# Designing a minibinder for a bacterial JAB domain-containing protein

Target sequence: MIPDDILRHIAGHARSTYPAECCGLLLADASGALRFEPIANVAGTPQGAATSARTQRDGYVMDPKALLATLDATERAGGRLWGIVHSHPDVGAYFSSEDRNMALGGGREPLWPGVRYLVVSVRSGQVDGARLYTWEPARRDFQEEEVPLITSFS

Starting binder: MKFFIYQIIDLVYKERDGKEERALKFIFYDEDGNTEEVYVFVSDDVIEWRDKDGNLLYRYEEN

Co-folded model of the target and the binder:
């Protein structure tokens, strides 16, 4: 379960990045405690130029400098990558065929089987929903779970 | 023209010019659905994107 303060941070990042796709990492420390690290989407920029006929509105490329530094520092501290976050501007939070292909790398099992994918929908600058995708090896499929991004109290 | 959607696979050791270095391993898809393994090397103010055979695909330098 992702803590509410982290979900609020993710929702804020997704809103502030709209109409571009946001991206970022969910990282577990050695104790299993989660944190969210927002990563710049460099699709369509010189930093991401080898990767993209796409714009930030229809894809993402995580800034390689920040990505490498974050993953390396996490590993050195005994933590691990728990999940990858990205947003879908003006469409639903469903795992697209392209998202699925990325996770599987053209194979029958995820390239990174322990990593989860959180997809956040942002419509007209507001978060519309989120879904968490976790690989279930016994079923050879992703389990989909709807995730509330903001816990309200009354 | 190529259309790429990338996914990190791992932080790996990959040979560049006879030396093993830490690199990001990505899987990219082109417009025909073919995949490419792409390795990204980051040093001080240089980012290099290389294919699996070590050929330079793109080099970005900060001023």
């Amino acid at each position: 379960m992702i803590p509410d303060d982290i979900l609020r941070h993710i929702a804020g990042h997704a809103r502030s990045t709209y109409p571009a796709e946001c991206c970022g990492l969910l990282l577990a420390d050695a104790s299993g405690a989660l944190r969210f690290e927002p990563i710049a989407n460099v699709a369509g920029t010189p930093q991401g130029a080898a990767t993209s006929a796409r714009t930030q509105r229809d894809g993402y490329v995580m800034d390689p400098k920040a990505l490498l530094a974050t993953l390396d520092a996490t590993e050195r501290a005994g933590g691990r990558l728990w999940g990858i976050v990205h947003s879908h501007p003006d469409v639903g939070a469903y795992f697209s065929s392209e998202d699925r292909n990325m996770a599987l790398g053209g194979g029958r099992e995820p390239l990174w089987p322990g990593v989860r994918y959180l997809v956040v929908s942002v419509r007209s600058g507001q978060v519309d929903g989120a879904r968490l995708y976790t690989w279930e090896p016994a079923r050879r499929d992703f389990q989909e779970e709807e995730v509330p991004l903001i816990t309200s109290f009354s | 023209m190529k259309f790429f959607i990338y996914q990190i696979i791992d932080l790996v050791y990959k040979e560049r010019d006879g030396k093993e270095e830490r690199a990001l391993k990505f899987i990219f898809y082109d417009e025909d659905g073919n995949t490419e393994e792409v390795y990204v090397f980051v040093s001080d103010d240089v980012i290099e994107w290389r294919d699996k055979d070590g050929n330079l695909l793109y080099r970005y330098e900060e001023n």

All structures here are computed, and every effect on binding is a prediction rather than a measurement.

## Design 1: I27L

Binder Ile27, in strand 2, rests against target Leu111. What happens with its isomer leucine?

Prediction: Affinity rises, and this design replaces the start as the reference. Leu27 touches the same residue, so its different branching may simply fit better.

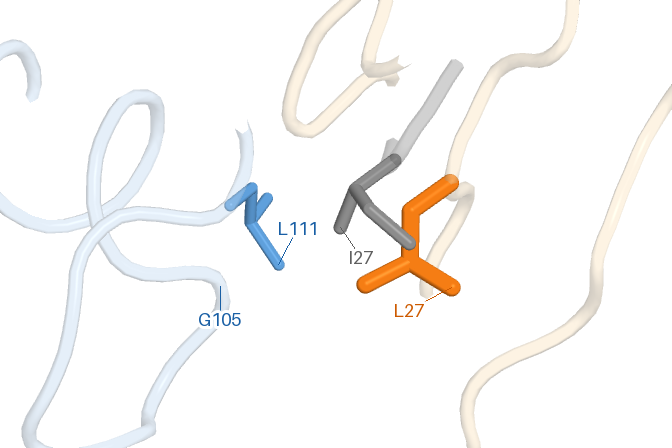
I27L near target Gly105 and Leu111, with the old side chain gray, the new one orange and target residues blue. In every panel, a dashed line is a polar contact in that particular model; a bond that most other predictions lack is treated as absent in the text.

## Design 2: D45M

Binder Asp45, in a loop, only grazes target Lys65. How does methionine fare there?

Prediction: It comes out far behind, with no reliable binding pose, so Asp45 stays. That faint contact hardly explains the loss; aspartate may support the loop's shape or complement the nearby positive charge.

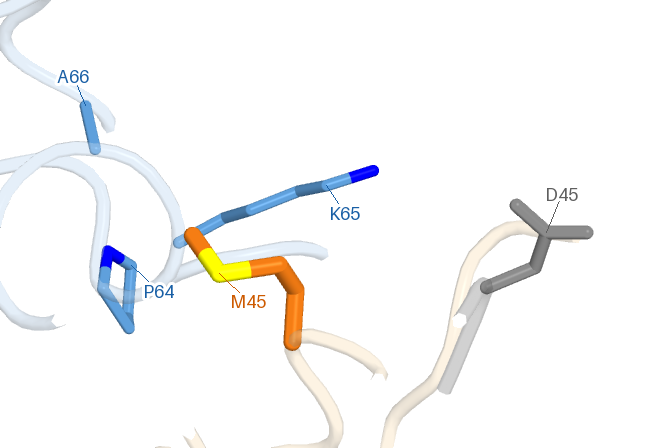
D45M overlaid on the reference pose, near target Pro64, Lys65 and Ala66.

## Design 3: F3N and L11R

The binder's loop residue Phe3 brushes target Thr51 and Ser52, while Leu11 in strand 1 meets target Leu71 and Asp72. What do polar replacements do?

Prediction: Affinity falls, and neither is kept. Asn3 grazes Ser52. Arg11 contacts target Leu68, hydrogen-bonds to Leu71's backbone and forms salt bridges with Asp72 and Glu75. Partly burying a charge may cost more than these bonds return, though either substitution could be responsible.

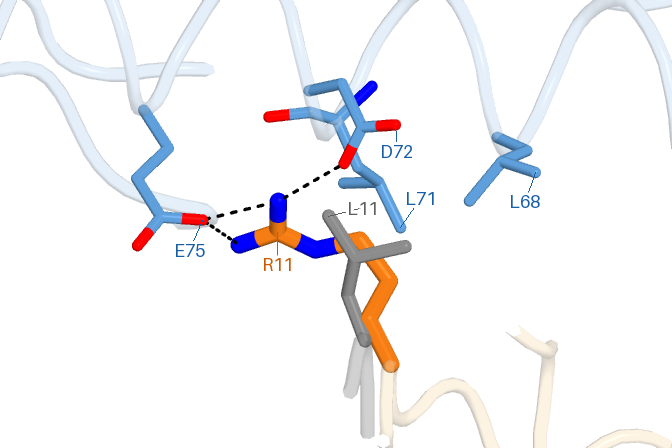
L11R with target Leu68, Leu71, Asp72 and Glu75.

## Design 4: I5Y and Y29K

Binder Ile5 in strand 1 scarcely reaches target Met102, and Tyr29 in strand 2 has no steady partner. What do tyrosine and lysine change?

Prediction: Affinity holds about level, and the reference stands. Both new residues contact Met102, and Tyr5 also reaches target Glu98. The added contacts bring no evident net benefit.

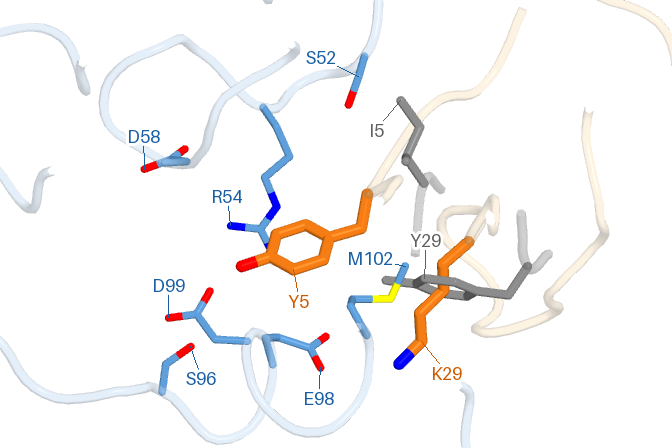
I5Y and Y29K near target Arg54, Glu98 and Met102.

## Design 5: I5Y, Y6E and I8L

In binder strand 1, Ile5 and Tyr6 graze target Met102, while Ile8 lies against target Leu67 and Trp112. What follows from changing all three?

Prediction: The trio comes out ahead and becomes the reference. Tyr5 meets target Arg54, Glu98 and Met102, Glu6 meets target Thr51 and Val61, and Leu8 keeps isoleucine's partners. Fuller packing along the strand may explain the gain, but no single substitution can be credited.

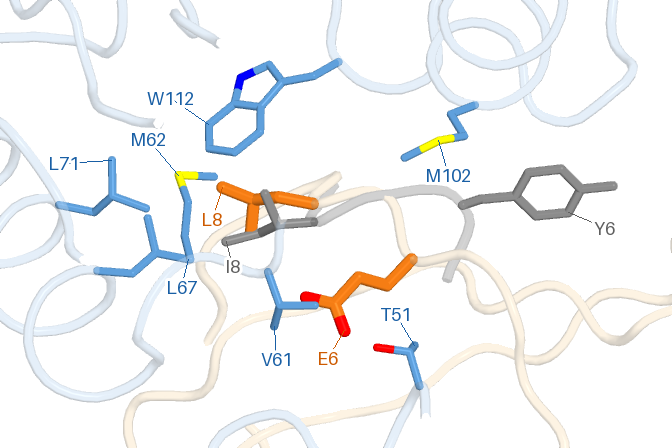
Y6E and I8L near target Thr51, Val61, Leu67 and Trp112.

## Design 6: F3Y and L8M

Binder Phe3 now touches target Thr51 and pairs backbone to backbone with Ser52; binder Leu8 contacts target Leu67 and Trp112. Do longer side chains matter?

Prediction: Affinity is essentially unchanged, and neither is adopted. Tyr3 keeps the same contacts, and Met8 adds target Leu71. Both sites seem to tolerate similar chemistry.

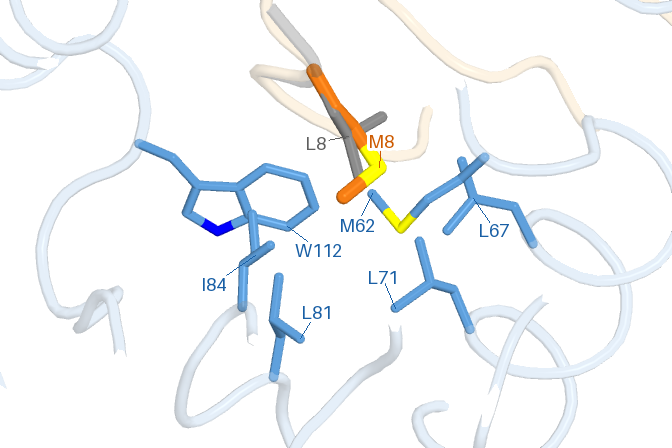
L8M among target Leu67, Leu71 and Trp112.

## Design 7: Y58L

Binder Tyr58 in strand 5 touches target Ala49 and hydrogen-bonds to the backbone of Pro46. How does leucine compare?

Prediction: The two finish about even, so Tyr58 remains. Leu58 loses the hydrogen bond but covers target Ala49 and Ala50, which may compensate.

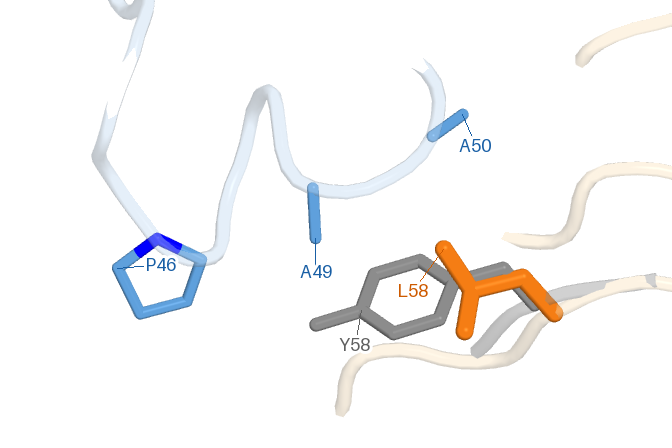
Y58L beside target Pro46, Ala49 and Ala50.

## Design 8: I47V and Y58I

Binder Ile47 in strand 4 sits on target Pro64, while Tyr58 engages target Pro46 and Ala49. What if both shrink?

Prediction: This design comes out behind and is dropped. Val47 retains Pro64, but Ile58 touches only target Ala50, and binder Tyr60 also loses Pro46. A looser hold on that target loop is a possible cause, though the substitutions are not separated.

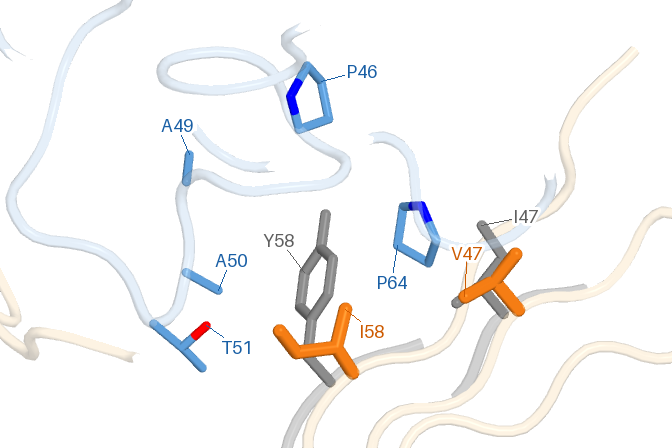
Y58I and I47V near target Pro46, Ala49, Ala50 and Pro64.

## Design 9: L11G

Binder Leu11 leans on Leu71 and Asp72 in a target helix. What does removing its side chain do?

Prediction: Affinity falls sharply, and Leu11 stays. Gly11 makes no steady contact, the pose shifts, and binder Tyr5 loses target Glu98 and Met102. Leucine probably anchors the binder, and flexible glycine may also destabilize the strand.

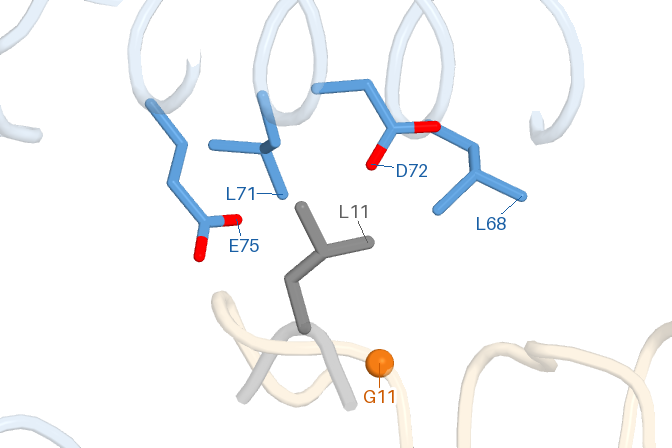
L11G facing target Leu68, Leu71, Asp72 and Glu75.

## Design 10: R22Y

Binder Arg22 in strand 2 forms salt bridges with target Asp72 and Glu75. What is the effect of tyrosine?

Prediction: Tyrosine comes out behind, so arginine is retained. Tyr22 touches Asp72 and hydrogen-bonds to Glu75, but a neutral ring probably serves this acidic pair less well than a positive charge.

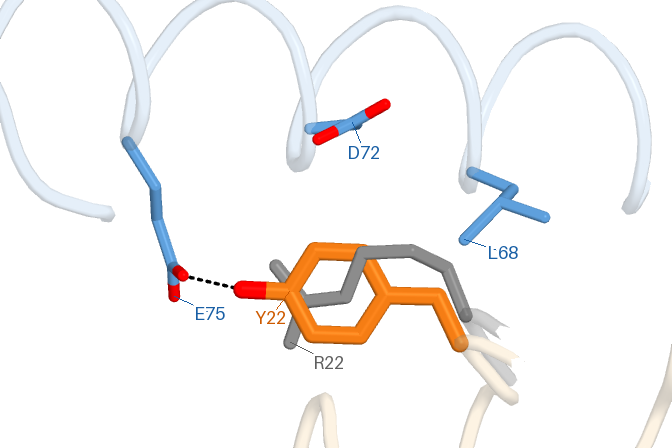
R22Y near target Leu68, Asp72 and Glu75.

## Design 11: I47T

Binder Ile47 lies against target Pro64. How does the smaller, more polar threonine fare?

Prediction: Affinity stays about the same, and Ile47 remains. Thr47 still touches the proline, suggesting that a small branched side chain suffices.

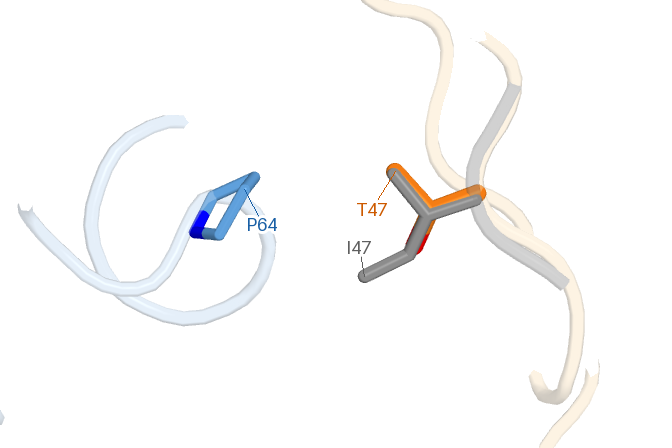
I47T beside target Pro64.

## Design 12: Y5F, E6Y and Y29K

Binder Tyr5 contacts target Arg54, Glu98 and Met102, and Glu6 contacts target Thr51 and Val61. Binder Tyr29 now hydrogen-bonds to the target backbone at Asn101, Met102 and Gly105. What does replacing all three do?

Prediction: The design runs about level and is not adopted. Phe5 adds target Asp99, Tyr6 trades Thr51 for a hydrogen bond to target Gly48's backbone, and Lys29 touches only Met102. Gains and losses may cancel.

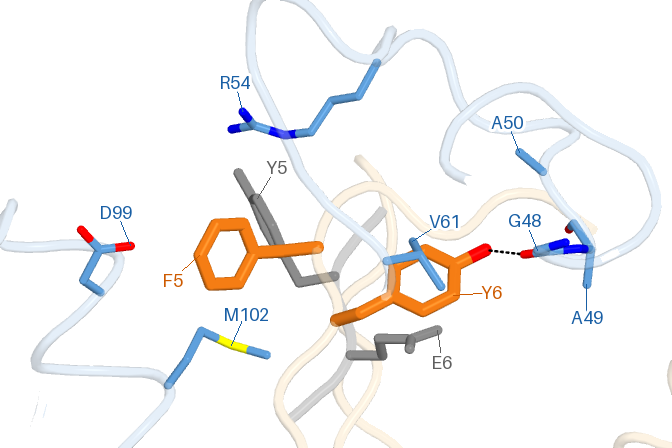
Y5F and E6Y near target Gly48, Arg54, Val61, Asp99 and Met102.

## Design 13: E6F

Binder Glu6 rests on target Thr51 and Val61. What happens with phenylalanine?

Prediction: Affinity falls, and Glu6 stays. Phe6 keeps only Val61, and binder Tyr5 loses target Met102. Since tyrosine is tolerated in design 12, this position may prefer a polar tip, although other substitutions cloud that comparison.

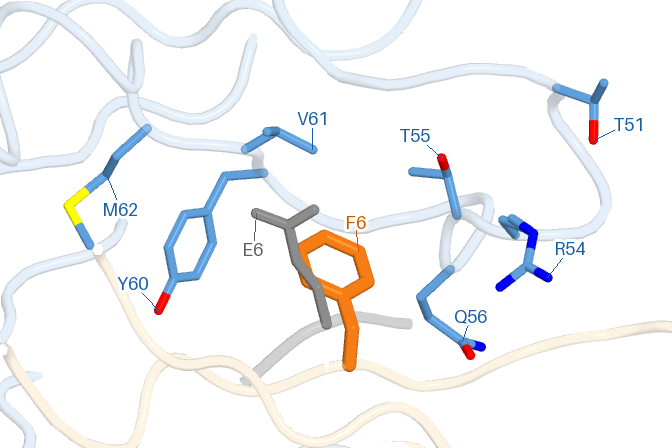
E6F near target Thr51, Arg54 and Val61.

## Design 14: E62L

Binder Glu62 in strand 5 forms a salt bridge with target Lys65. Does its charge matter?

Prediction: Affinity hardly moves, and the reference stands. Leu62 only brushes Lys65, and binder Asp44 loses its backbone hydrogen bond to that lysine. The bridge may contribute little, as is common where water competes.

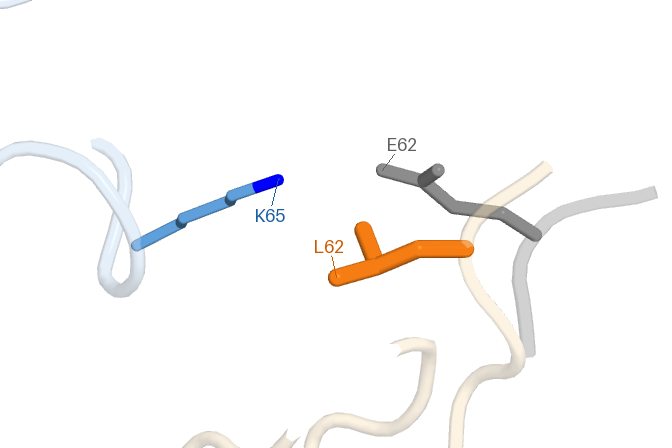
E62L beside target Lys65.

## Design 15: Y5I and Y39I

Binder Tyr5 spans target Arg54, Glu98 and Met102, whereas Tyr39 in binder strand 3 has no steady target contact. What if both become isoleucine?

Prediction: The pair comes out behind and is discarded. Ile5 keeps Glu98 and Met102 but loses Arg54. A ring may fill this site better, though an effect of Y39I on the fold cannot be excluded.

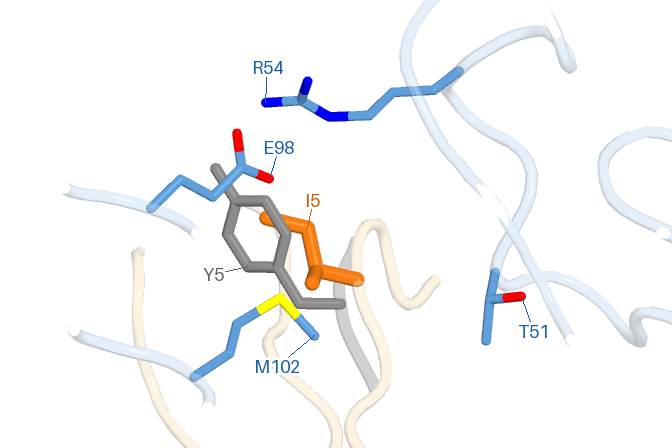
Y5I near target Arg54, Glu98 and Met102.

## Design 16: F4W and Y29K

Binder Phe4 in strand 1 touches target Ala53, and Tyr29 hydrogen-bonds to the target backbone at Asn101, Met102 and Gly105. How do tryptophan and lysine compare?

Prediction: Affinity rises, and both join the reference. Trp4 covers Ala53 and target Arg54. Lys29 gives up the backbone bonds but touches Met102 and forms a salt bridge with target Glu98, while binder Tyr5 gains a hydrogen bond to target Asp99. Earlier designs containing Y29K run level, hinting that the larger ring matters, but neither substitution is tested alone.

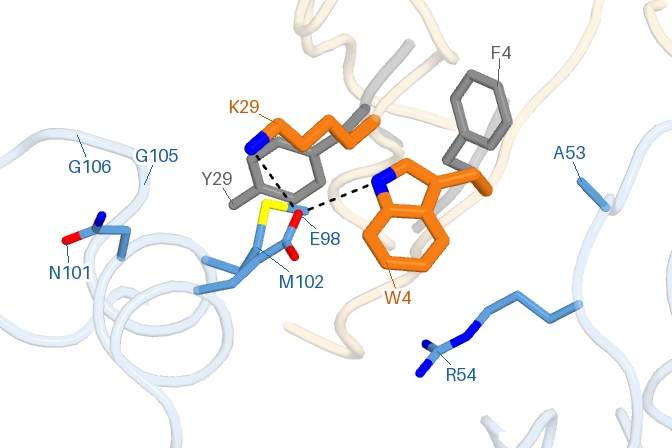
Y29K and F4W near target Ala53, Arg54, Glu98 and Met102.

## What the predictions favor

Design 16 is the best overall, far ahead of the start in the prediction and with a confidently modelled interface. It carries F4W, I5Y, Y6E, I8L, I27L and Y29K.

Final binder: MKFWYEQLIDLVYKERDGKEERALKFLFKDEDGNTEEVYVFVSDDVIEWRDKDGNLLYRYEEN

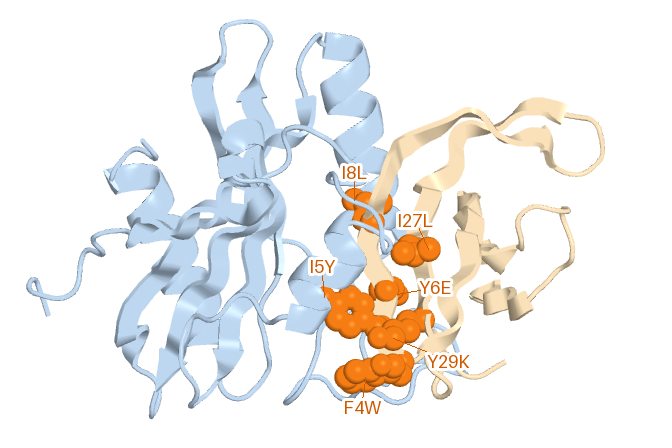
The final complex, with the target pale blue, the binder pale orange and substituted side chains as orange spheres.

Against the target helix bearing Leu71, Asp72 and Glu75, the predictions favor a hydrophobic anchor at binder position 11 and a positive charge at 22. Binder Leu8 suits the nonpolar patch at target Leu67 and Trp112, and leucine is preferred to isoleucine at 27, beside target Leu111.

Around target Arg54, Glu98 and Met102, they favor aromatic rings at binder positions 4 and 5 together with lysine at 29, although this evidence comes from combined substitutions. Binder positions 47, 58 and 62 each tolerate the single substitution tried.

The predictions argue against glycine at binder position 11, methionine at 45, tyrosine at 22 and phenylalanine at 6, and against the pairs F3N with L11R, I47V with Y58I, and Y5I with Y39I.